Substitutions in a minibinder against a Bifidobacterium RusA family endodeoxyribonuclease

The target was a RusA family crossover junction endodeoxyribonuclease from Bifidobacterium. The site comprised a largely polar helical surface and an adjoining loop, and the binder was a 69-residue minibinder that faced it with two helices. All structures and effects on binding were predicted by computation, and none was measured.

Target sequence: MNSIEFDVIGEPAPKGSYNAVTNRRTGKTAFIPNNKREMPWRQNVEHAATKAWHDRTGNPTMPRLDGPLTFNAVFYLTRPKTVKRALPTAKNDLDKIIRSTWDALTQSGLIADDGRIWQIGHASKRYADSQHKHGAHITIQWDRPQDHEKEQQP

Starting binder sequence: SKEIKFEVLMIFYLALVSLHEEALKLQKAPKTKENKEKLEIVYEAIEILKEARNEYQEKAEEIEEKEKQ

Predicted complex (target, then binder):
């Protein structure tokens, strides 16, 4: 079976938040990236992807899986203390969390490019609990052998 | 040789794992100014090391490709 499955630790964060700042004198608007949440999340995804591939193969080189790829994920978000509802239907849109996650998977070298993902099988956000700490459970599936696996044959 | 390339990439991998584990510890630590500054330094070190590894890998692959021709 051509798949890899791993957990990511940390608070899932969305892609590319920008703060708009308007200069009162000129009326011009600048957009300043919000990197405080996205960067830690992307680093944690990259770390987990790299470790998972090495644990599977013993290879320090990432595969640059070029697809076709199927992506699956469950993201576990921290429940605010005042929130009682079962599912996280407030801020941090699922698609923006997926976007930042795909950027990190690409940066890690696990996948060659996010354009190689032709299908999302499942993707959801849930609240973390005692069984699932904040983070994500990610599965990547592909249909054919990658060139790097051919070089590792005994 | 492929043996040397493997060992160098393994050294990069192990160093990056160690830095990522330190980053995870700092993410869990109290949010003091000192700990935030340490975390930023670790993230910067990770980025520098990743860039060095990528540059090394590209050069090593170019050499291997020329040797096949």
């Amino acid at each position: 079976m051509n798949s890899i499955e791993f957990d990511v630790i940390g608070e899932p964060a969305p892609k590319g938040s920008y703060n708009a700042v308007t200069n009162r004198r000129t009326g011009k608007t600048a957009f300043i990236p919000n990197n405080k949440r996205e960067m830690p999340w992307r680093q944690n995804v990259e770390h987990a992807a790299t470790k998972a591939w090495h644990d599977r193969t013993g290879n320090p080189t990432m595969p640059r899986l070029d697809g076709p790829l199927t992506f699956n994920a469950v993201f576990y978000l921290t429940r605010p203390k005042t929130v009682k509802r079962a599912l996280p239907t407030a801020k941090n849109d699922l698609d923006k969390i997926i976007r930042s996650t795909w950027d990190a998977l690409t940066q890690s070298g696990l996948i060659a490019d996010d354009g190689r993902i032709w299908q999302i099988g499942h993707a959801s956000k849930r609240y973390a609990d005692s069984q699932h700490k904040h983070g994500a459970h990610i599965t990547i599936q592909w249909d054919r052998p990658q060139d790097h696996e051919k070089e590792q044959q005994p | 040789s492929k043996e040397i390339k493997f060992e160098v990439l393994m050294i990069f991998y192990l160093a990056l794992v160690s830095l990522h584990e330190e980053a995870l510890k700092l993410q869990k630590a109290p949010k003091t100014k000192e700990n935030k500054e340490k975390l930023e330094i670790v993230y910067e070190a990770i980025e520098i090391l990743k860039e060095a590894r990528n540059e090394y890998q590209e050069k090593a692959e170019e050499i291997e490709e020329k040797e096949k021709q």

In the starting model, F6, L9, M10 and Y13 of binder helix 1 gathered around P60 in the target loop. Further along that helix, H20, E21 and Q27 met target Q43, N44 and H47. From helix 2, Y43 lay against target P40 and Q43, E47 hydrogen-bonded to target Q43, and K50 formed a salt bridge with target E46. Each candidate was built from and compared with the reference, meaning the best design up to that point.

The first candidate combined E21D and L24E in helix 1, and was predicted to bind far worse. Binder E21 had hydrogen-bonded to target H47, while L24 had only grazed target N44 and H47. The candidate could not be placed reliably on the target. The shorter aspartate may have fallen short of the histidine, or the added charge at position 24 may have been unfavorable.

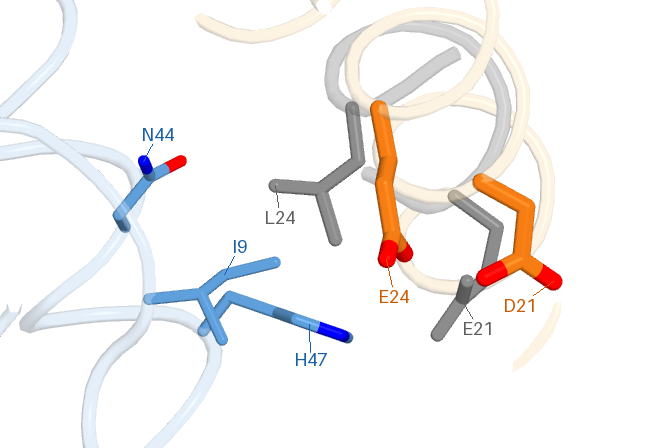
L24E and E21D are shown with target I9, N44 and H47, with old side chains in gray, new ones in orange and target residues in blue. These views use one predicted model apiece and draw its polar contacts as dashes; the text goes by what most predictions agree on, which may be fewer bonds.

The I41D candidate, altered in helix 2, was modelled to bind about as tightly as the reference. Neither isoleucine nor aspartate kept up a contact with the target, which probably explained why so sharp a change in chemistry mattered so little. The substitution was not carried forward.

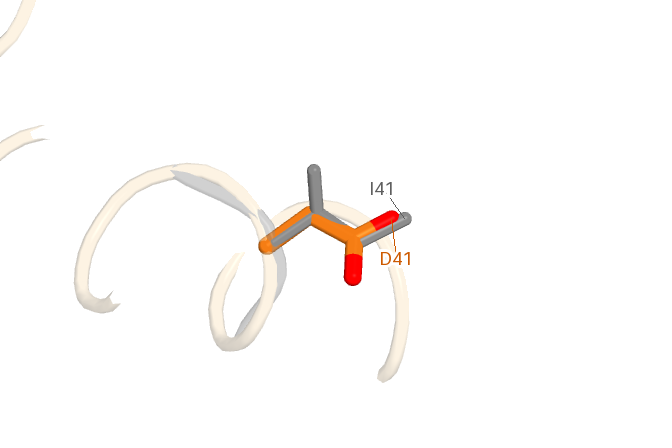
I41D is shown with the old binder laid onto the new pose and no target residue near enough to draw.

Together, H20L and E21Y in helix 1 greatly decreased predicted affinity. Binder H20 had rested against target Q43 and H47, next to the hydrogen bond from E21, and no dependable binding arrangement emerged after their replacement. Two more hydrophobic side chains may have matched this polar patch poorly, although their effects could not be separated.

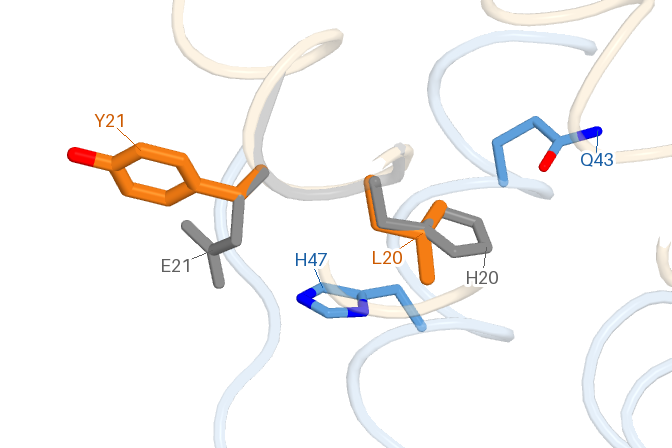
H20L and E21Y are laid onto the earlier design's pose beside target Q43 and H47.

Once Y43L and K50R were in helix 2, computed affinity was higher. Binder L43 kept the tyrosine's contacts with target P40 and Q43, reached M39 and added a backbone hydrogen bond with Q43. Binder R50 preserved the salt bridge to target E46 and also hydrogen-bonded to Q107, consistent with arginine's ability to engage several partners at once.

The binder also shifted, bringing L9 against target T61 and I46 against target Q43, and moving Y13 from target T50 to K51. Neither substitution could be credited alone, and both entered the new reference.

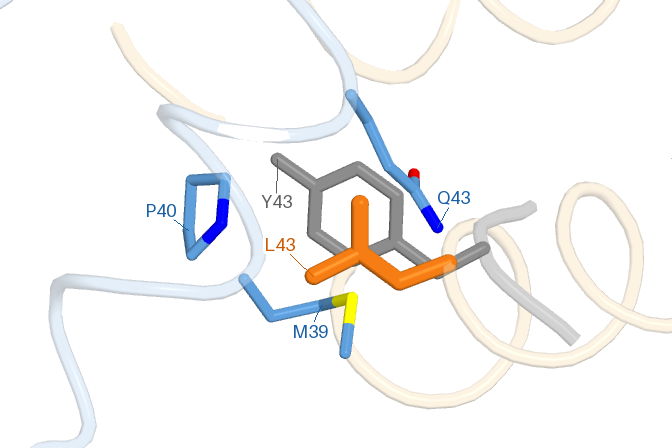
Y43L is shown with target M39, P40 and Q43.

In the candidate carrying L9Y in helix 1 and R53F in helix 2, predicted binding was sharply diminished. Binder L9 had fitted against target P60 and T61, whereas R53 had only brushed target M62. The model gave no trustworthy position for the new complex. The aromatic rings may have been too bulky to sit against the loop.

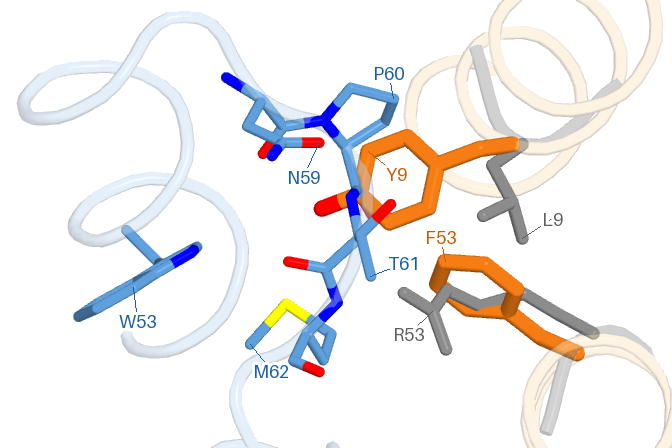
L9Y and R53F are laid onto the earlier design's pose beside target W53, N59, P60, T61 and M62.

With H20Q and Q27S applied to helix 1, binding was expected to be much reduced. In the reference, binder H20 lay against target Q43, N44 and H47, and both H20 and Q27 hydrogen-bonded to N44. The candidate's placement was uncertain. Glutamine lacks the histidine ring and serine has little reach, so the hold around target N44 may have loosened at either position.

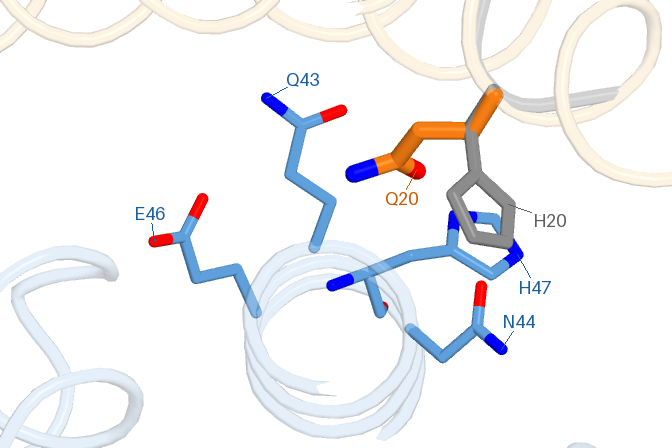
H20Q is laid onto the earlier design's pose beside target Q43, N44, E46 and H47.

For the candidate with L9M, H20N and L24T, all in helix 1, modelled binding was far worse. The substitutions affected L9 at the target loop, H20 at the target helix and L24 at the fringe of target N44. Without a reliable complex, the cause remained open. Asparagine can form hydrogen bonds, but it may have offered too little packing surface in place of a ring.

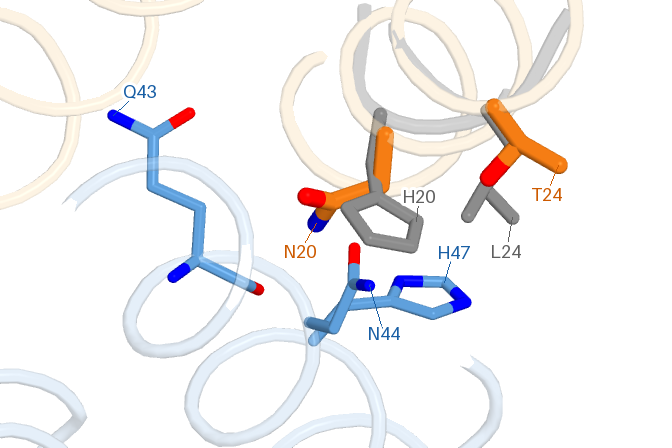
H20N and L24T are laid onto the earlier design's pose beside target Q43, N44 and H47.

The candidate pairing H20K in helix 1 with E58V in helix 2 was predicted to bind far less tightly than the reference. It likewise could not be positioned with confidence. Binder E58 had made only marginal contact with target R64, so exchanging the well-packed histidine for a flexible, charged lysine seemed the likelier cause, though this was not isolated.

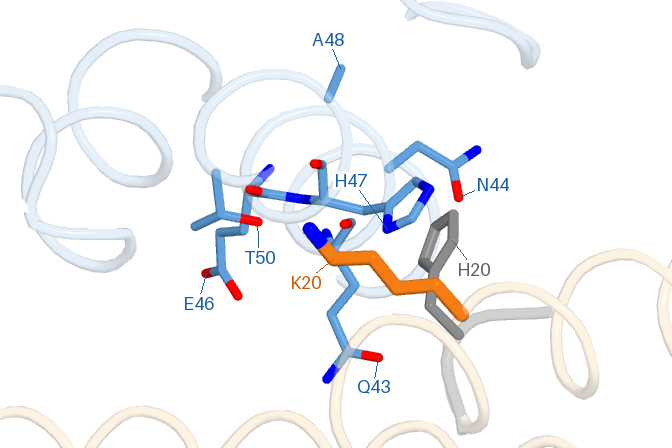
H20K is laid onto the earlier design's pose beside target Q43, N44, E46, H47, A48 and T50.

The substitutions L9F in helix 1 and E61D in helix 2 greatly lowered computed affinity. Binder F9 still met target P60 but lost T61, and D61 lost the glutamate's faint contact with that same threonine. Binder Y13 moved from target K51 back to T50, and the hydrogen bond from E47 to target Q43 disappeared. A rigid ring may have fitted the loop less well than leucine, although E61D could also have contributed.

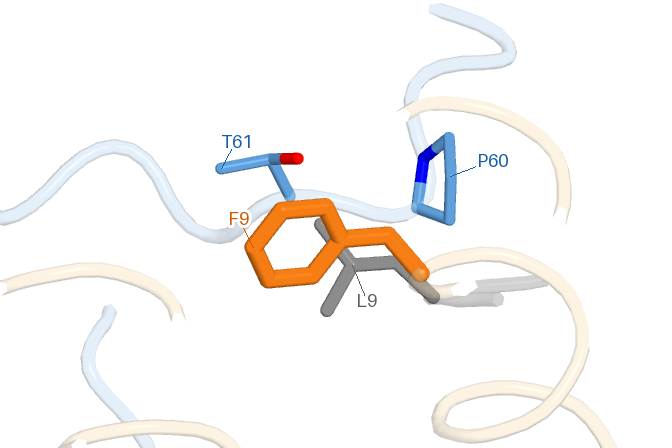
L9F is shown with target P60 and T61.

Once H20W alone was introduced into helix 1, predicted affinity was higher. The histidine had contacted target Q43, N44 and H47, whereas the tryptophan lay across E46, H47 and T50 and gave up the hydrogen bond to N44. Binder Y13 exchanged target K51 for T50, and V17 lost contact with target H47.

The broad indole ring probably repaid these losses through better packing on the target helix. A preference for a ring would also fit the poor results with leucine, glutamine, asparagine and lysine here, although each had come with other substitutions. H20W was carried into the reference.

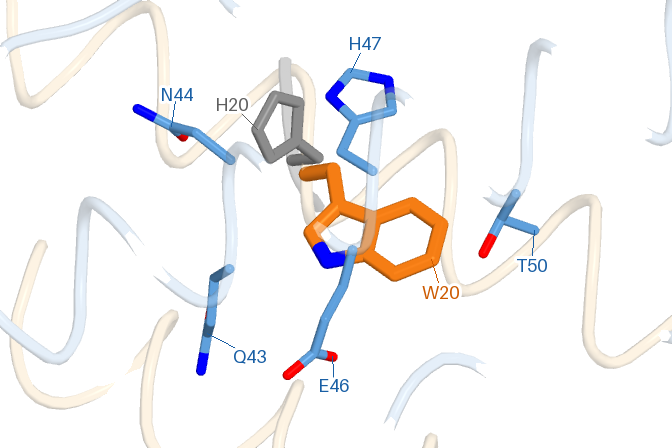
H20W is shown with target Q43, N44, E46, H47 and T50.

In the candidate with Y13T in helix 1 and R50L in helix 2, modelled binding was greatly diminished. Binder Y13 had lain against target T50 and H54, hydrogen-bonding to the latter, and R50 had linked target E46 and Q107. Neither replacement held a stable contact. The binder shifted, and its E47 disengaged from target M39 and Q43. Threonine probably lacked the necessary reach, and leucine could not form a salt bridge.

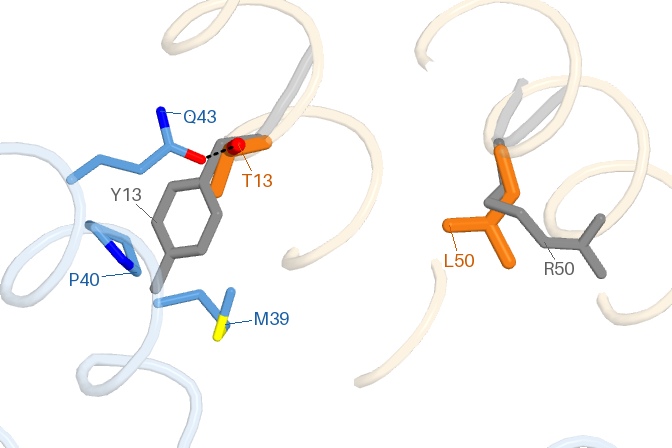
Y13T and R50L are shown with target M39, P40 and Q43, with the old binder laid onto the new pose.

With R50K, R53A and E58D applied to helix 2, predicted binding was much reduced. Binder K50 contacted target S108 and its backbone instead of E46 and Q107, while A53 lost the arginine's hydrogen bond to that backbone. Binder D58 gained a salt bridge with target R64 as E61 lost one. A hydrogen bond formed from W20 to target Q43, but those from binder L43 to target Q43 and from binder N54 to target Q107 were lost. The new contacts apparently did not compensate for those given up.

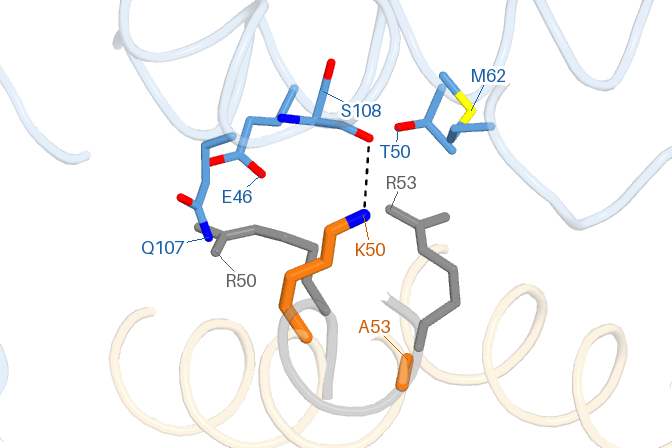
R50K and R53A are shown with target E46, T50, M62, Q107 and S108.

For the candidate with E21D and Q27E in helix 1, computed binding was far worse. Binder D21 grazed target H47 much as E21 had, and E27 kept the hydrogen bond to target N44. Only the contact between binder L43 and target P40 was lost, so the contacts did not explain the size of the decline.

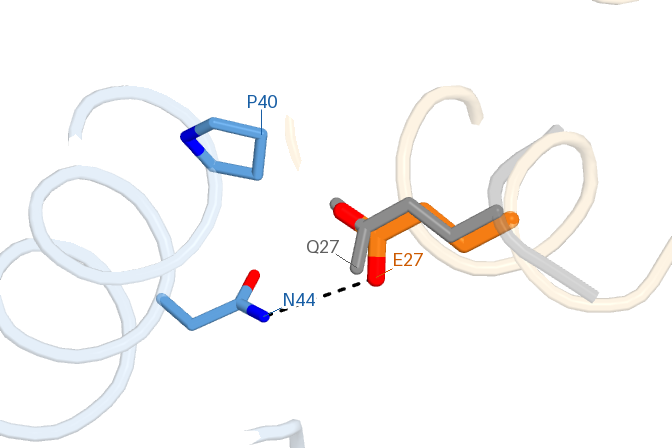
Q27E is shown with target P40 and N44.

The candidate combining M10E in helix 1 with L43Y and Q57R in helix 2 was predicted to bind more tightly than the reference. Binder M10 had touched target P60, whereas E10 lay against target H54 and hydrogen-bonded to it, a pairing well suited to a carboxylate. The restored Y43 kept the leucine's packing with target M39, P40 and Q43, but not its backbone hydrogen bond. Binder R57 retained the glutamine's contact with target T61 and its hydrogen bond to the M62 backbone, and also reached target R64 despite their like charges.

Elsewhere, binder W20 gained a hydrogen bond to target Q43, Y13 lost its bond to target H54, and E47 released target M39 and Q43. The improvement could not be assigned to one substitution, and all three were carried forward.

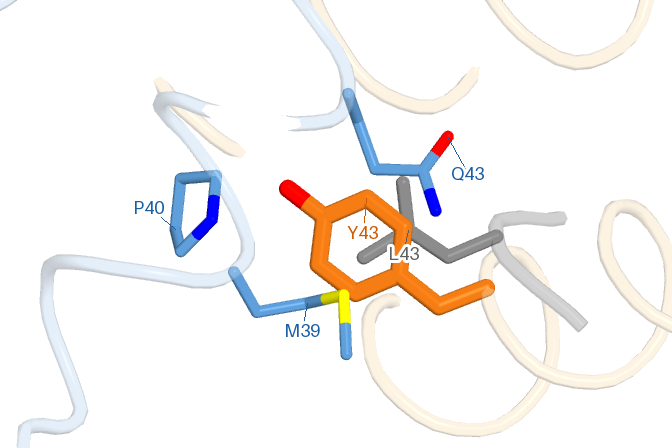
L43Y is shown with target M39, P40 and Q43.

The E44D substitution in helix 2 left predicted affinity about the same. It conserved the charge at a position where neither side chain consistently met the target, and the reference was retained.

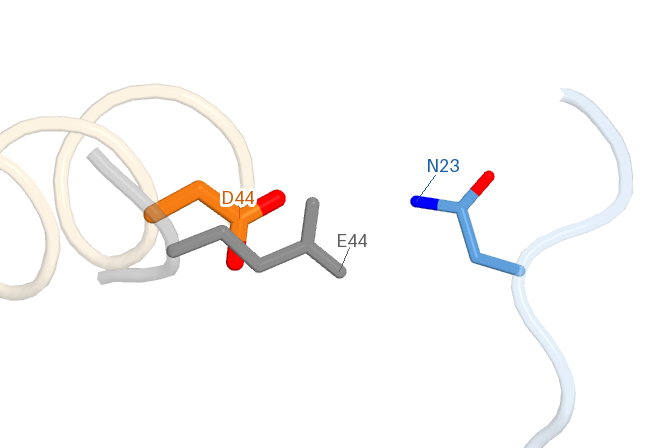
E44D is shown with target N23.

Once E10P and L24M were in helix 1, modelled affinity was far lower. Binder P10 touched target P60 but lost the glutamate's packing and hydrogen bond with H54, and M24 only skimmed target I9, N44 and H47. Binder Y13 gained contact with target P60, and E61 formed a salt bridge with target R64. Proline lacks the backbone amide hydrogen that a helix relies on, so helix strain and the lost H54 interaction may have outweighed these gains, though L24M could not be excluded as a cause.

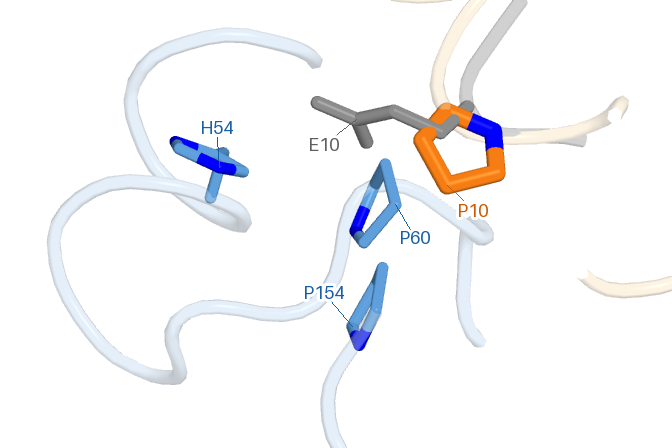
E10P is shown with target H54, P60 and P154.

The best design overall was the reference obtained with M10E, L43Y and Q57R. It differed from the start by M10E, H20W, K50R and Q57R, since position 43 had returned to tyrosine. It was predicted to bind far better than the starting design, and its interface was modelled with confidence.

Final binder sequence: SKEIKFEVLEIFYLALVSLWEEALKLQKAPKTKENKEKLEIVYEAIEILREARNEYREKAEEIEEKEKQ

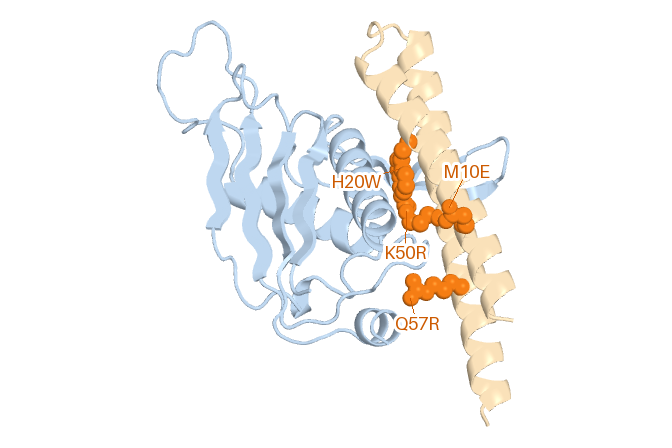
The whole final complex is shown with the target in pale blue, the binder in pale orange and the side chains that differ from the start as orange spheres.

Along the target helix, the predictions favored a large aromatic ring at binder position 20, where tryptophan covered target E46, H47 and T50 and gave the only gain traced to a single substitution. On less direct evidence, they favored tyrosine at 13 against target T50 and H54, glutamate at 10 to hydrogen-bond with H54, a neutral glutamine at 27 for N44, and arginine at 50 to span E46 and Q107. Position 43 accepted either leucine or tyrosine against target M39, P40 and Q43, with binder I46 alongside. At the target loop, the favored design placed hydrophobic F6 and L9 against P60, and a long hydrogen-bond donor at 57 against T61 and the M62 backbone.

The predictions disfavored candidates with a non-aromatic residue at binder position 20, an aromatic one at 9, proline at 10, aspartate at 21, or shorter side chains at 13 and 50, although each of these was tested only in combination. Substitutions at 41 and 44, which made no lasting contact with the target, brought no predicted benefit.